Minibinder mutations against a Longimicrobium lipocalin family protein

The binder covered a stretch of strands and adjoining loops on a lipocalin family protein from Longimicrobium sp. This surface mixed aromatic and aliphatic side chains with acidic and other polar ones, and the binder, a 90-residue miniprotein, met it mostly through its fourth helix. All structures and outcomes here were computed, so statements about binding express the predicted quality of an interface and rest on no experiment.

Target sequence: MLRGRFLIAMLIALAATLAGCGDPAGSDGITGEYTLRTVNGTAVPATLDPMTSIQAGSLELRRGGRFSFTIESSVPGSGPIPDRRVTTEEGTYTSSGSTISLFYEDVDANAVPVTGVVSGNTLTLAMPFGGAWVFVR

Starting binder sequence: LPIKFDVEAFMKIVKENGIVTRKELRDFLKKNPDIYDEQLENFAELNGDDFKKEYGDILSDEELKDLIERVFLQSLRFFMIIRLEKDDEQ

In the starting model, binder F78 lay against target M127, P128, F129 and W133, and binder F5, V7 and S75 also gathered around target F129. Binder R70, L73 and Q74 followed the target loop running from N110 to P113. Binder R22 and R77 formed salt bridges with target E89, and binder R83 reached target M51, T52 and V75. Each candidate carried one binder mutation and was compared with the parent, meaning the best design up to that point.

1. R22→K underperformed the starting design in silico. In the binder's second helix, arginine had combined a salt bridge to target E89 with a hydrogen bond to target T87, whereas lysine kept only the salt bridge. Binder R77 also lost its salt bridge to target D106, and binder K86 its hydrogen bond to the backbone of target T88. Arginine's broad guanidinium group can serve several partners at once, which probably suited this polar patch. R22 was kept.

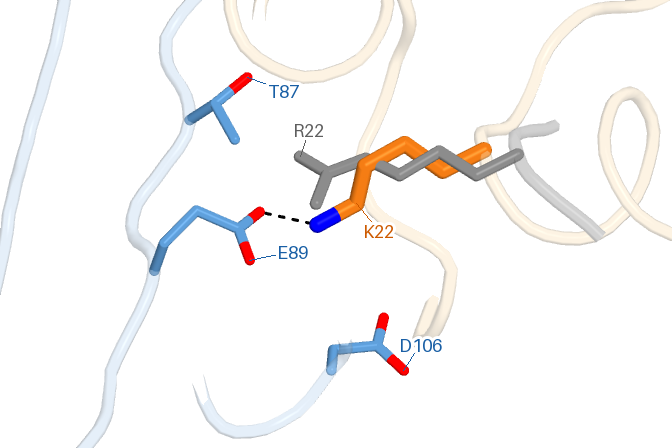
Binder R22→K, with the old side chain in gray, the new one in orange and target T87, E89 and D106 in blue. Here and below, any dashes link polar atoms that lie close in one sampled model; the text counts only contacts that most of the models share.

2. Q74→A was more likely to bind than the parent, by the model. Glutamine in the fourth helix had hydrogen bonded to the backbone of target V112 and P113 and rested against V112 and P128; alanine only grazed target A111, V112 and P128. However, binder R70 gained a backbone-to-backbone hydrogen bond with target V112, and binder V71 came into contact with the same residue. The smaller side chain may have let the helix settle closer to this loop, outweighing both the glutamine's bonds and a lost backbone bond from binder I82 to target S73. This candidate became the parent.

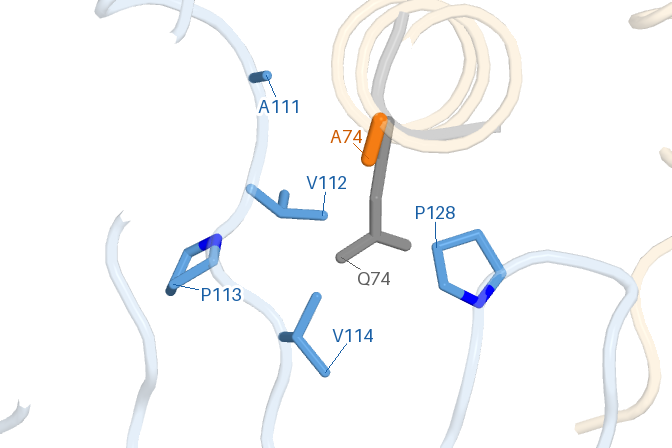
Binder Q74→A beside target A111, V112, P113 and P128.

3. R70→K performed about as well as the parent in silico. Arginine, in the fourth helix, had lain along target N110 and V112 and hydrogen bonded to the backbone of both, while lysine made only glancing contact with them. Binder V71 and L73 also lost their contacts with that loop. These losses did not explain the level outcome, and R70 stayed.

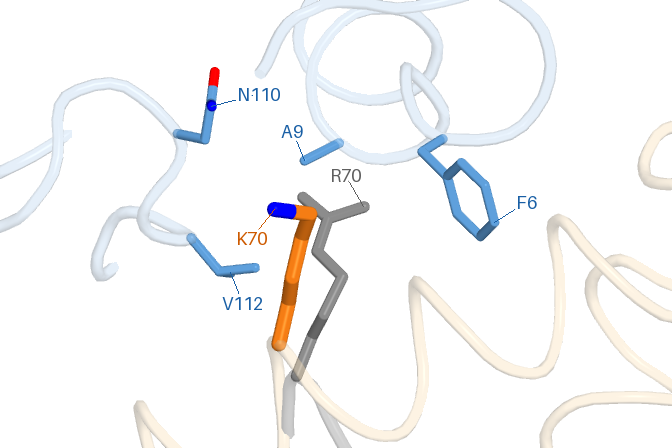
Binder R70→K with target N110 and V112.

4. With F79→Y, the binder was far less likely to bind, by the model. The phenylalanine in the fourth helix had rested against target F129. Tyrosine kept that contact and added packing and a hydrogen bond with target D49, but the binder as a whole shifted on the target. Making room for the hydroxyl may have displaced it from a better fit, so the new hydrogen bond was no guide to the overall result. The mutation was dropped.

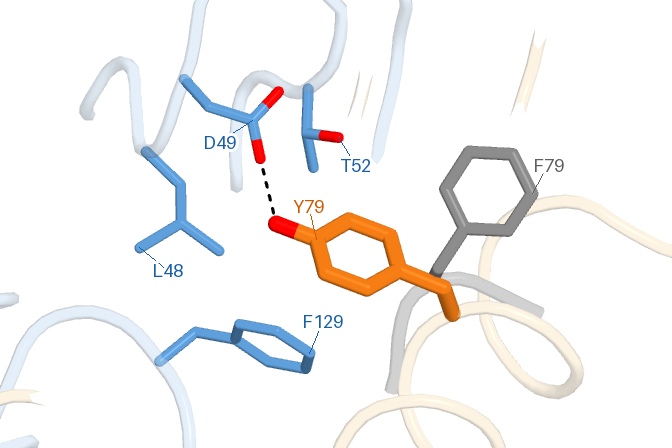
Binder F79→Y near target D49 and F129.

5. R83→Y outperformed the parent in silico. At the end of the fourth helix, arginine had hydrogen bonded to target T52 and the backbone of M51 while touching M51 and V75. Tyrosine hydrogen bonded to target D49 and T52 and lay against T52, V75 and P76, and binder F78 gained contact with target G130. A rigid ring with a polar tip plausibly suited a site where nonpolar surface bordered hydrogen-bonding groups. Y83 was carried forward with A74.

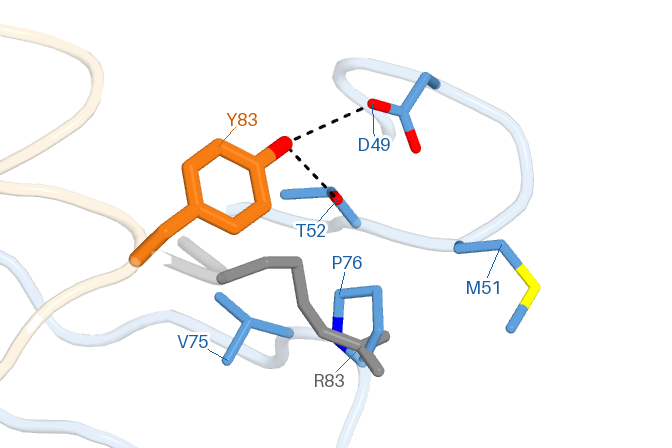
Binder R83→Y among target D49, M51, T52, V75 and P76.

6. K86→H left the binder less likely to bind, by the model. From the loop after the fourth helix, lysine had reached the backbone of target T88 with a hydrogen bond. Histidine merely brushed target E89, and binder R22 lost its bond to target T87. Binder I82 gained contact with target I54 and a backbone hydrogen bond to S73, apparently without compensating. Lysine's length and flexibility probably mattered here, and it was retained.

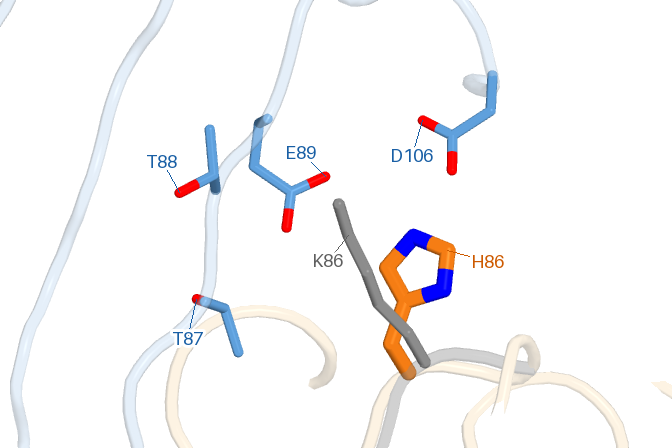
Binder K86→H next to target T87, T88 and E89.

7. E69→R was level with the parent in silico. Glutamate at this position in the fourth helix had no stable contact with the target, and arginine only skimmed target N110. The charge reversal probably mattered little because neither side chain had a firm partner across the interface. The parent was unchanged.

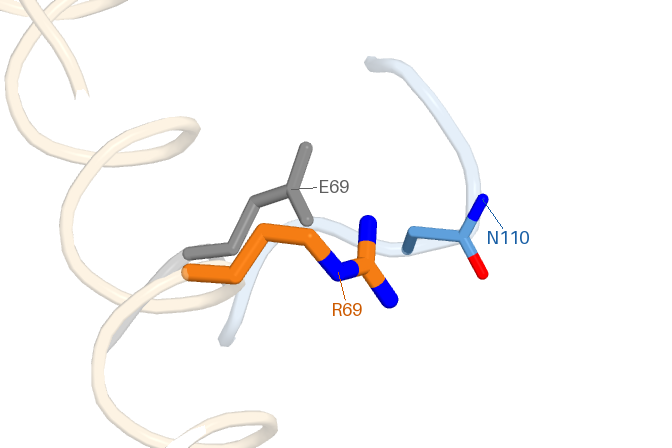
Binder E69→R and target N110.

8. R77→H made the binder more likely to bind, by the model. In the parent, this arginine in the fourth helix lay against target Y104 and V107 and hydrogen bonded to the backbone of D106. Histidine fitted against all of these residues and also hydrogen bonded to D106. Binder R22 gained a salt bridge to target D106 while losing its bond to T87, and binder L73 reached target D108. The compact ring may have filled the site more snugly and left D106 accessible to R22. H77 joined A74 and Y83 in the new parent.

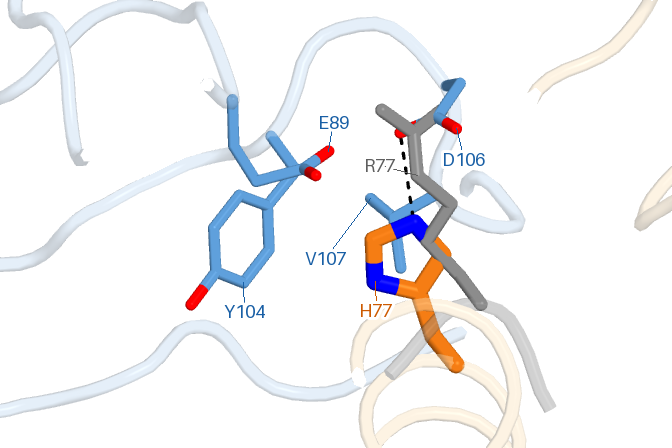
Binder R77→H with target E89, Y104, D106 and V107.

9. I58→F neither outperformed nor underperformed the parent in silico. The position lay in the binder loop before the fourth helix, and neither isoleucine nor phenylalanine held a lasting contact with the target, so the ring apparently had no surface to use. Binder S75 lost contact with target F129 at no evident cost. I58 remained.

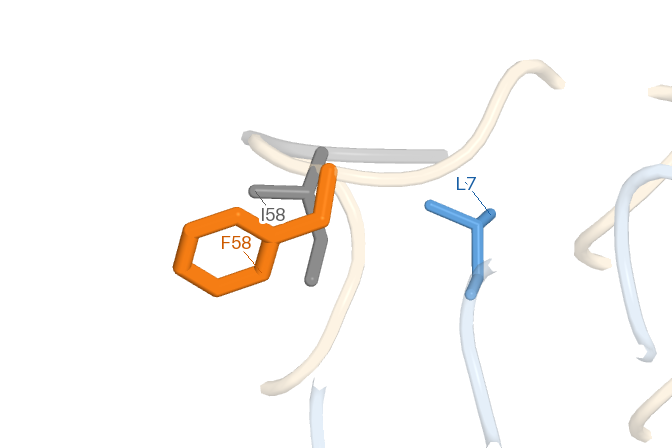
Binder I58→F, shown with target L7.

10. After V7→K, the binder was about as likely to bind as before, by the model. Valine in the first helix had touched target F129. Lysine preserved that contact and added a salt bridge to target D49, while binder I3 lost touch with F129. An exposed salt bridge often yields little because both charges are already well solvated, which may have been the case here. The mutation was not adopted.

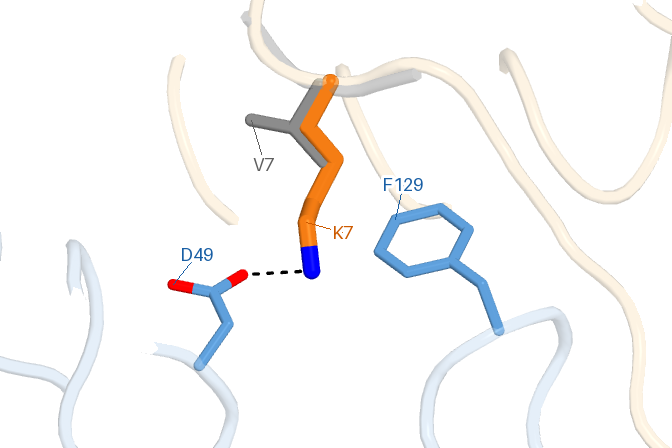
Binder V7→K beside target D49 and F129.

11. V71→I matched the parent in silico. Both side chains met target V112 from the fourth helix, and binder S75 lost its contact with target F129. The extra carbon found no new partner, suggesting that either branched hydrophobic residue was adequate. V71 was kept.

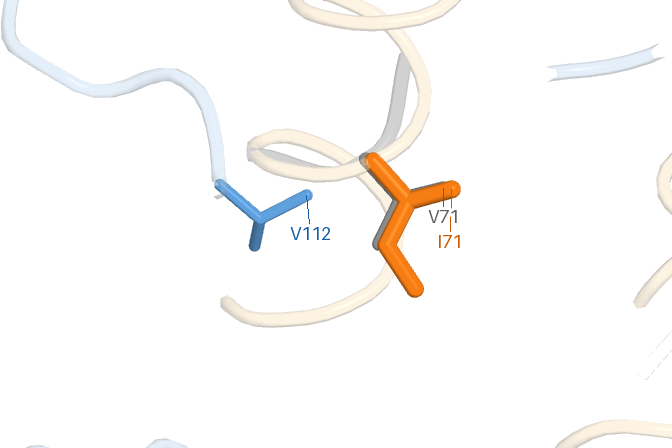
Binder V71→I against target V112.

12. H77→N underperformed the parent in silico. Asparagine retained the contact with target V107 but gave up histidine's packing against Y104 and D106 and its hydrogen bond to D106. Binder I3 gained contact with target P128, and binder S75 lost F129. Although an amide can mimic some of histidine's hydrogen bonding, it probably lacked the ring surface and reach to span this site. H77 stayed.

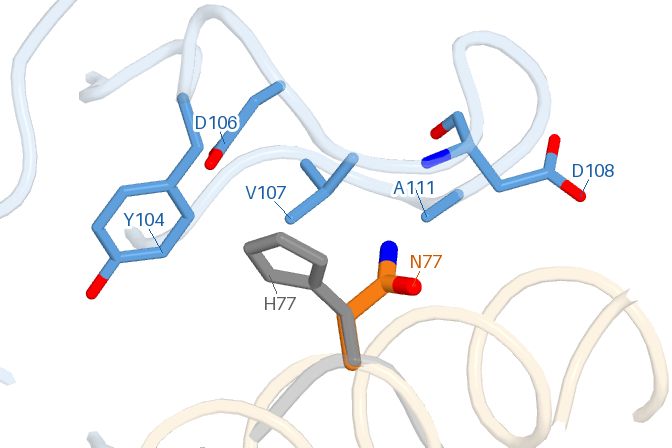
Binder H77→N near target Y104, D106 and V107.

13. I58→N did not appreciably change how likely the binder was to bind, by the model. Like isoleucine, asparagine made no persistent target contact from this loop. A small polar residue thus fared much as the aromatic one had, consistent with a position outside the interface. The parent stood.

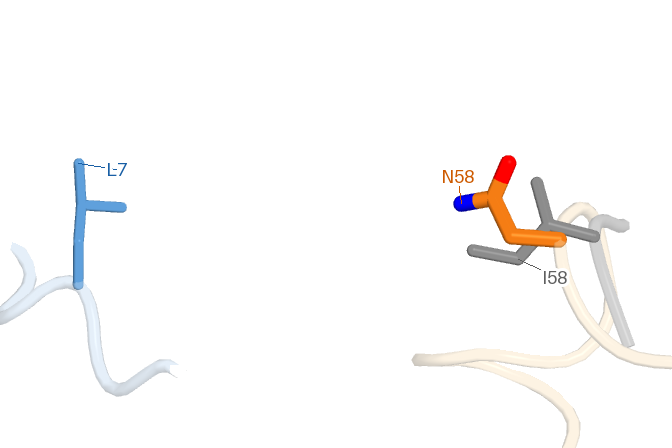
Binder I58→N, shown with target L7.

14. E63→Y came out even with the parent in silico. Early in the fourth helix, glutamate had made only marginal contact with target G4, and tyrosine had no consistent partner. There seemed to be little here for the mutation to lose or gain, and E63 was retained.

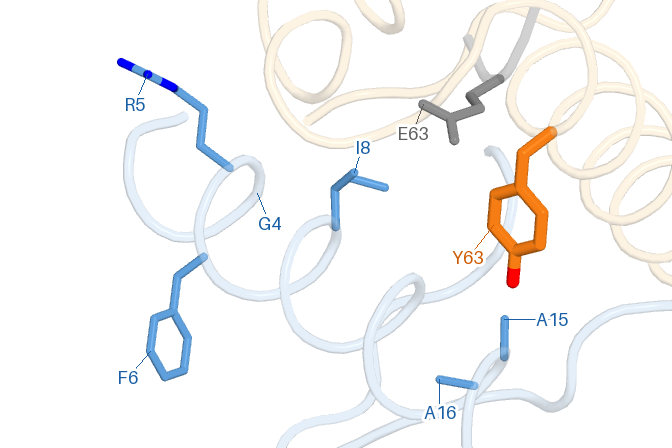
Binder E63→Y with target G4, R5, F6 and I8.

15. F5→M was roughly as likely to bind as the parent, by the model. In the binder's N-terminal loop, methionine took over phenylalanine's contact with target F129. This side of F129 appeared to accept a flexible hydrophobic side chain as readily as an aromatic ring. F5 remained in the parent.

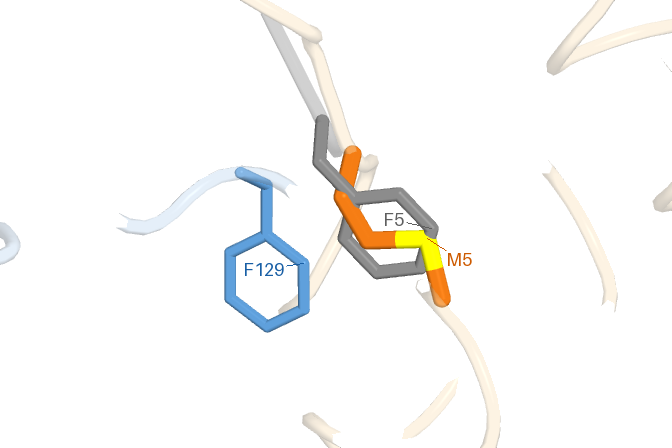
Binder F5→M against target F129.

16. L59→M performed on a par with the parent in silico. Leucine, in the loop before the fourth helix, had touched target F6 in the starting model but had no regular target contact in the current parent. Methionine had none either, which probably explained why the exchange made little difference. It was not carried forward.

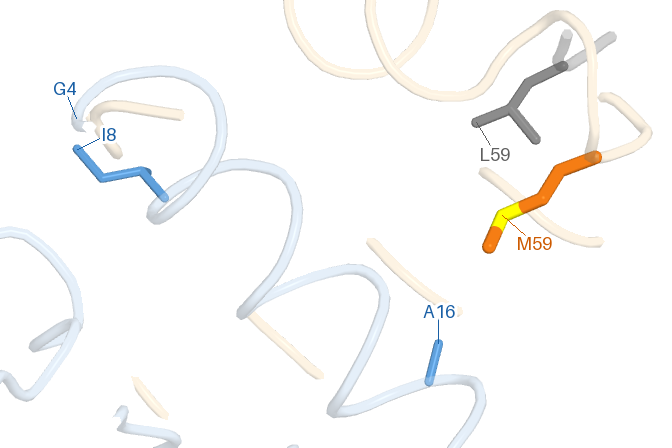
Binder L59→M, shown with target G4, I8 and A16.

17. H77→E was less likely to bind than the parent, by the model. Glutamate kept only the contact with target V107, losing those with Y104 and D106, and the salt bridge from binder R22 to target D106 disappeared. New contacts from binder I58 to target F6 and from binder A74 to target V112 did not make up for this. A negative charge beside target D106 and D108 was probably unfavorable, but neutral asparagine had also underperformed, so the missing ring was the likelier shared cause. H77 was kept.

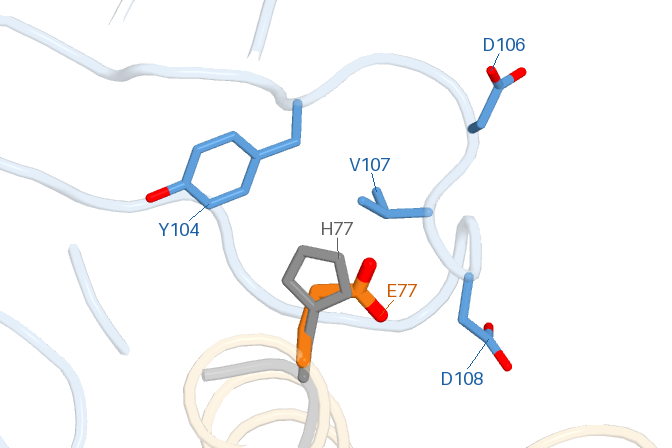
Binder H77→E among target Y104, D106, V107 and D108.

18. With I58→V, the design performed much like the parent in silico. Neither residue at this loop position engaged the target consistently, and binder I3 lost its contact with target F129 without a noticeable penalty. As with phenylalanine and asparagine, the choice of side chain seemed unimportant here. The parent was retained.

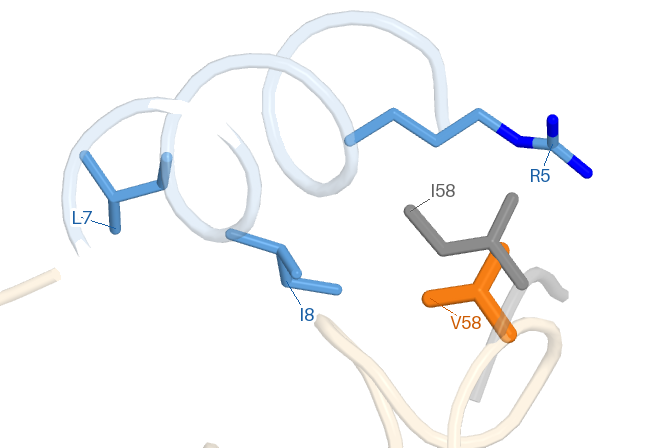
Binder I58→V, shown with target R5, L7 and I8.

The best design overall was candidate 8, carrying Q74→A/R77→H/R83→Y. It far outperformed the starting design in silico, and its interface was predicted with confidence.

Final binder sequence: LPIKFDVEAFMKIVKENGIVTRKELRDFLKKNPDIYDEQLENFAELNGDDFKKEYGDILSDEELKDLIERVFLASLHFFMIIYLEKDDEQ

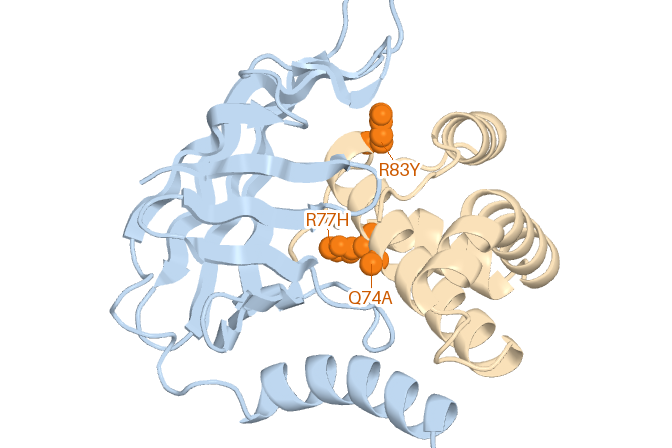
The final complex, with the target in pale blue, the binder in pale orange and the side chains that differ from the start as orange spheres.

The predictions favored a binder whose fourth helix lay close to the target, with a side chain matched to each patch along it. Binder position 74 did better with a small alanine than with glutamine beside target V112. Position 77 favored histidine, a compact ring able to hydrogen bond at target Y104, D106 and V107, over arginine, asparagine or glutamate. Position 83 favored tyrosine, with its ring against target V75 and P76 and hydrogen bonds to D49 and T52. Long basic side chains were preferred at the polar edge: binder R22 facing target E89 and D106, and binder K86 reaching the backbone of target T88.

The modelled hydrophobic contact centred on target F129, surrounded by binder I3, F5, V7, F78 and F79. Binder L73, F78, I81 and I82 also carried contacts, but were never varied, so their preferences remained untested. The mutations tried at binder positions 5, 7, 58, 59, 63, 69, 70 and 71 made little predicted difference. The changes to avoid, by the model, were losing the histidine at 77, replacing R22 with lysine or K86 with histidine, and above all adding a hydroxyl to F79, which gained a hydrogen bond but moved the binder on the target.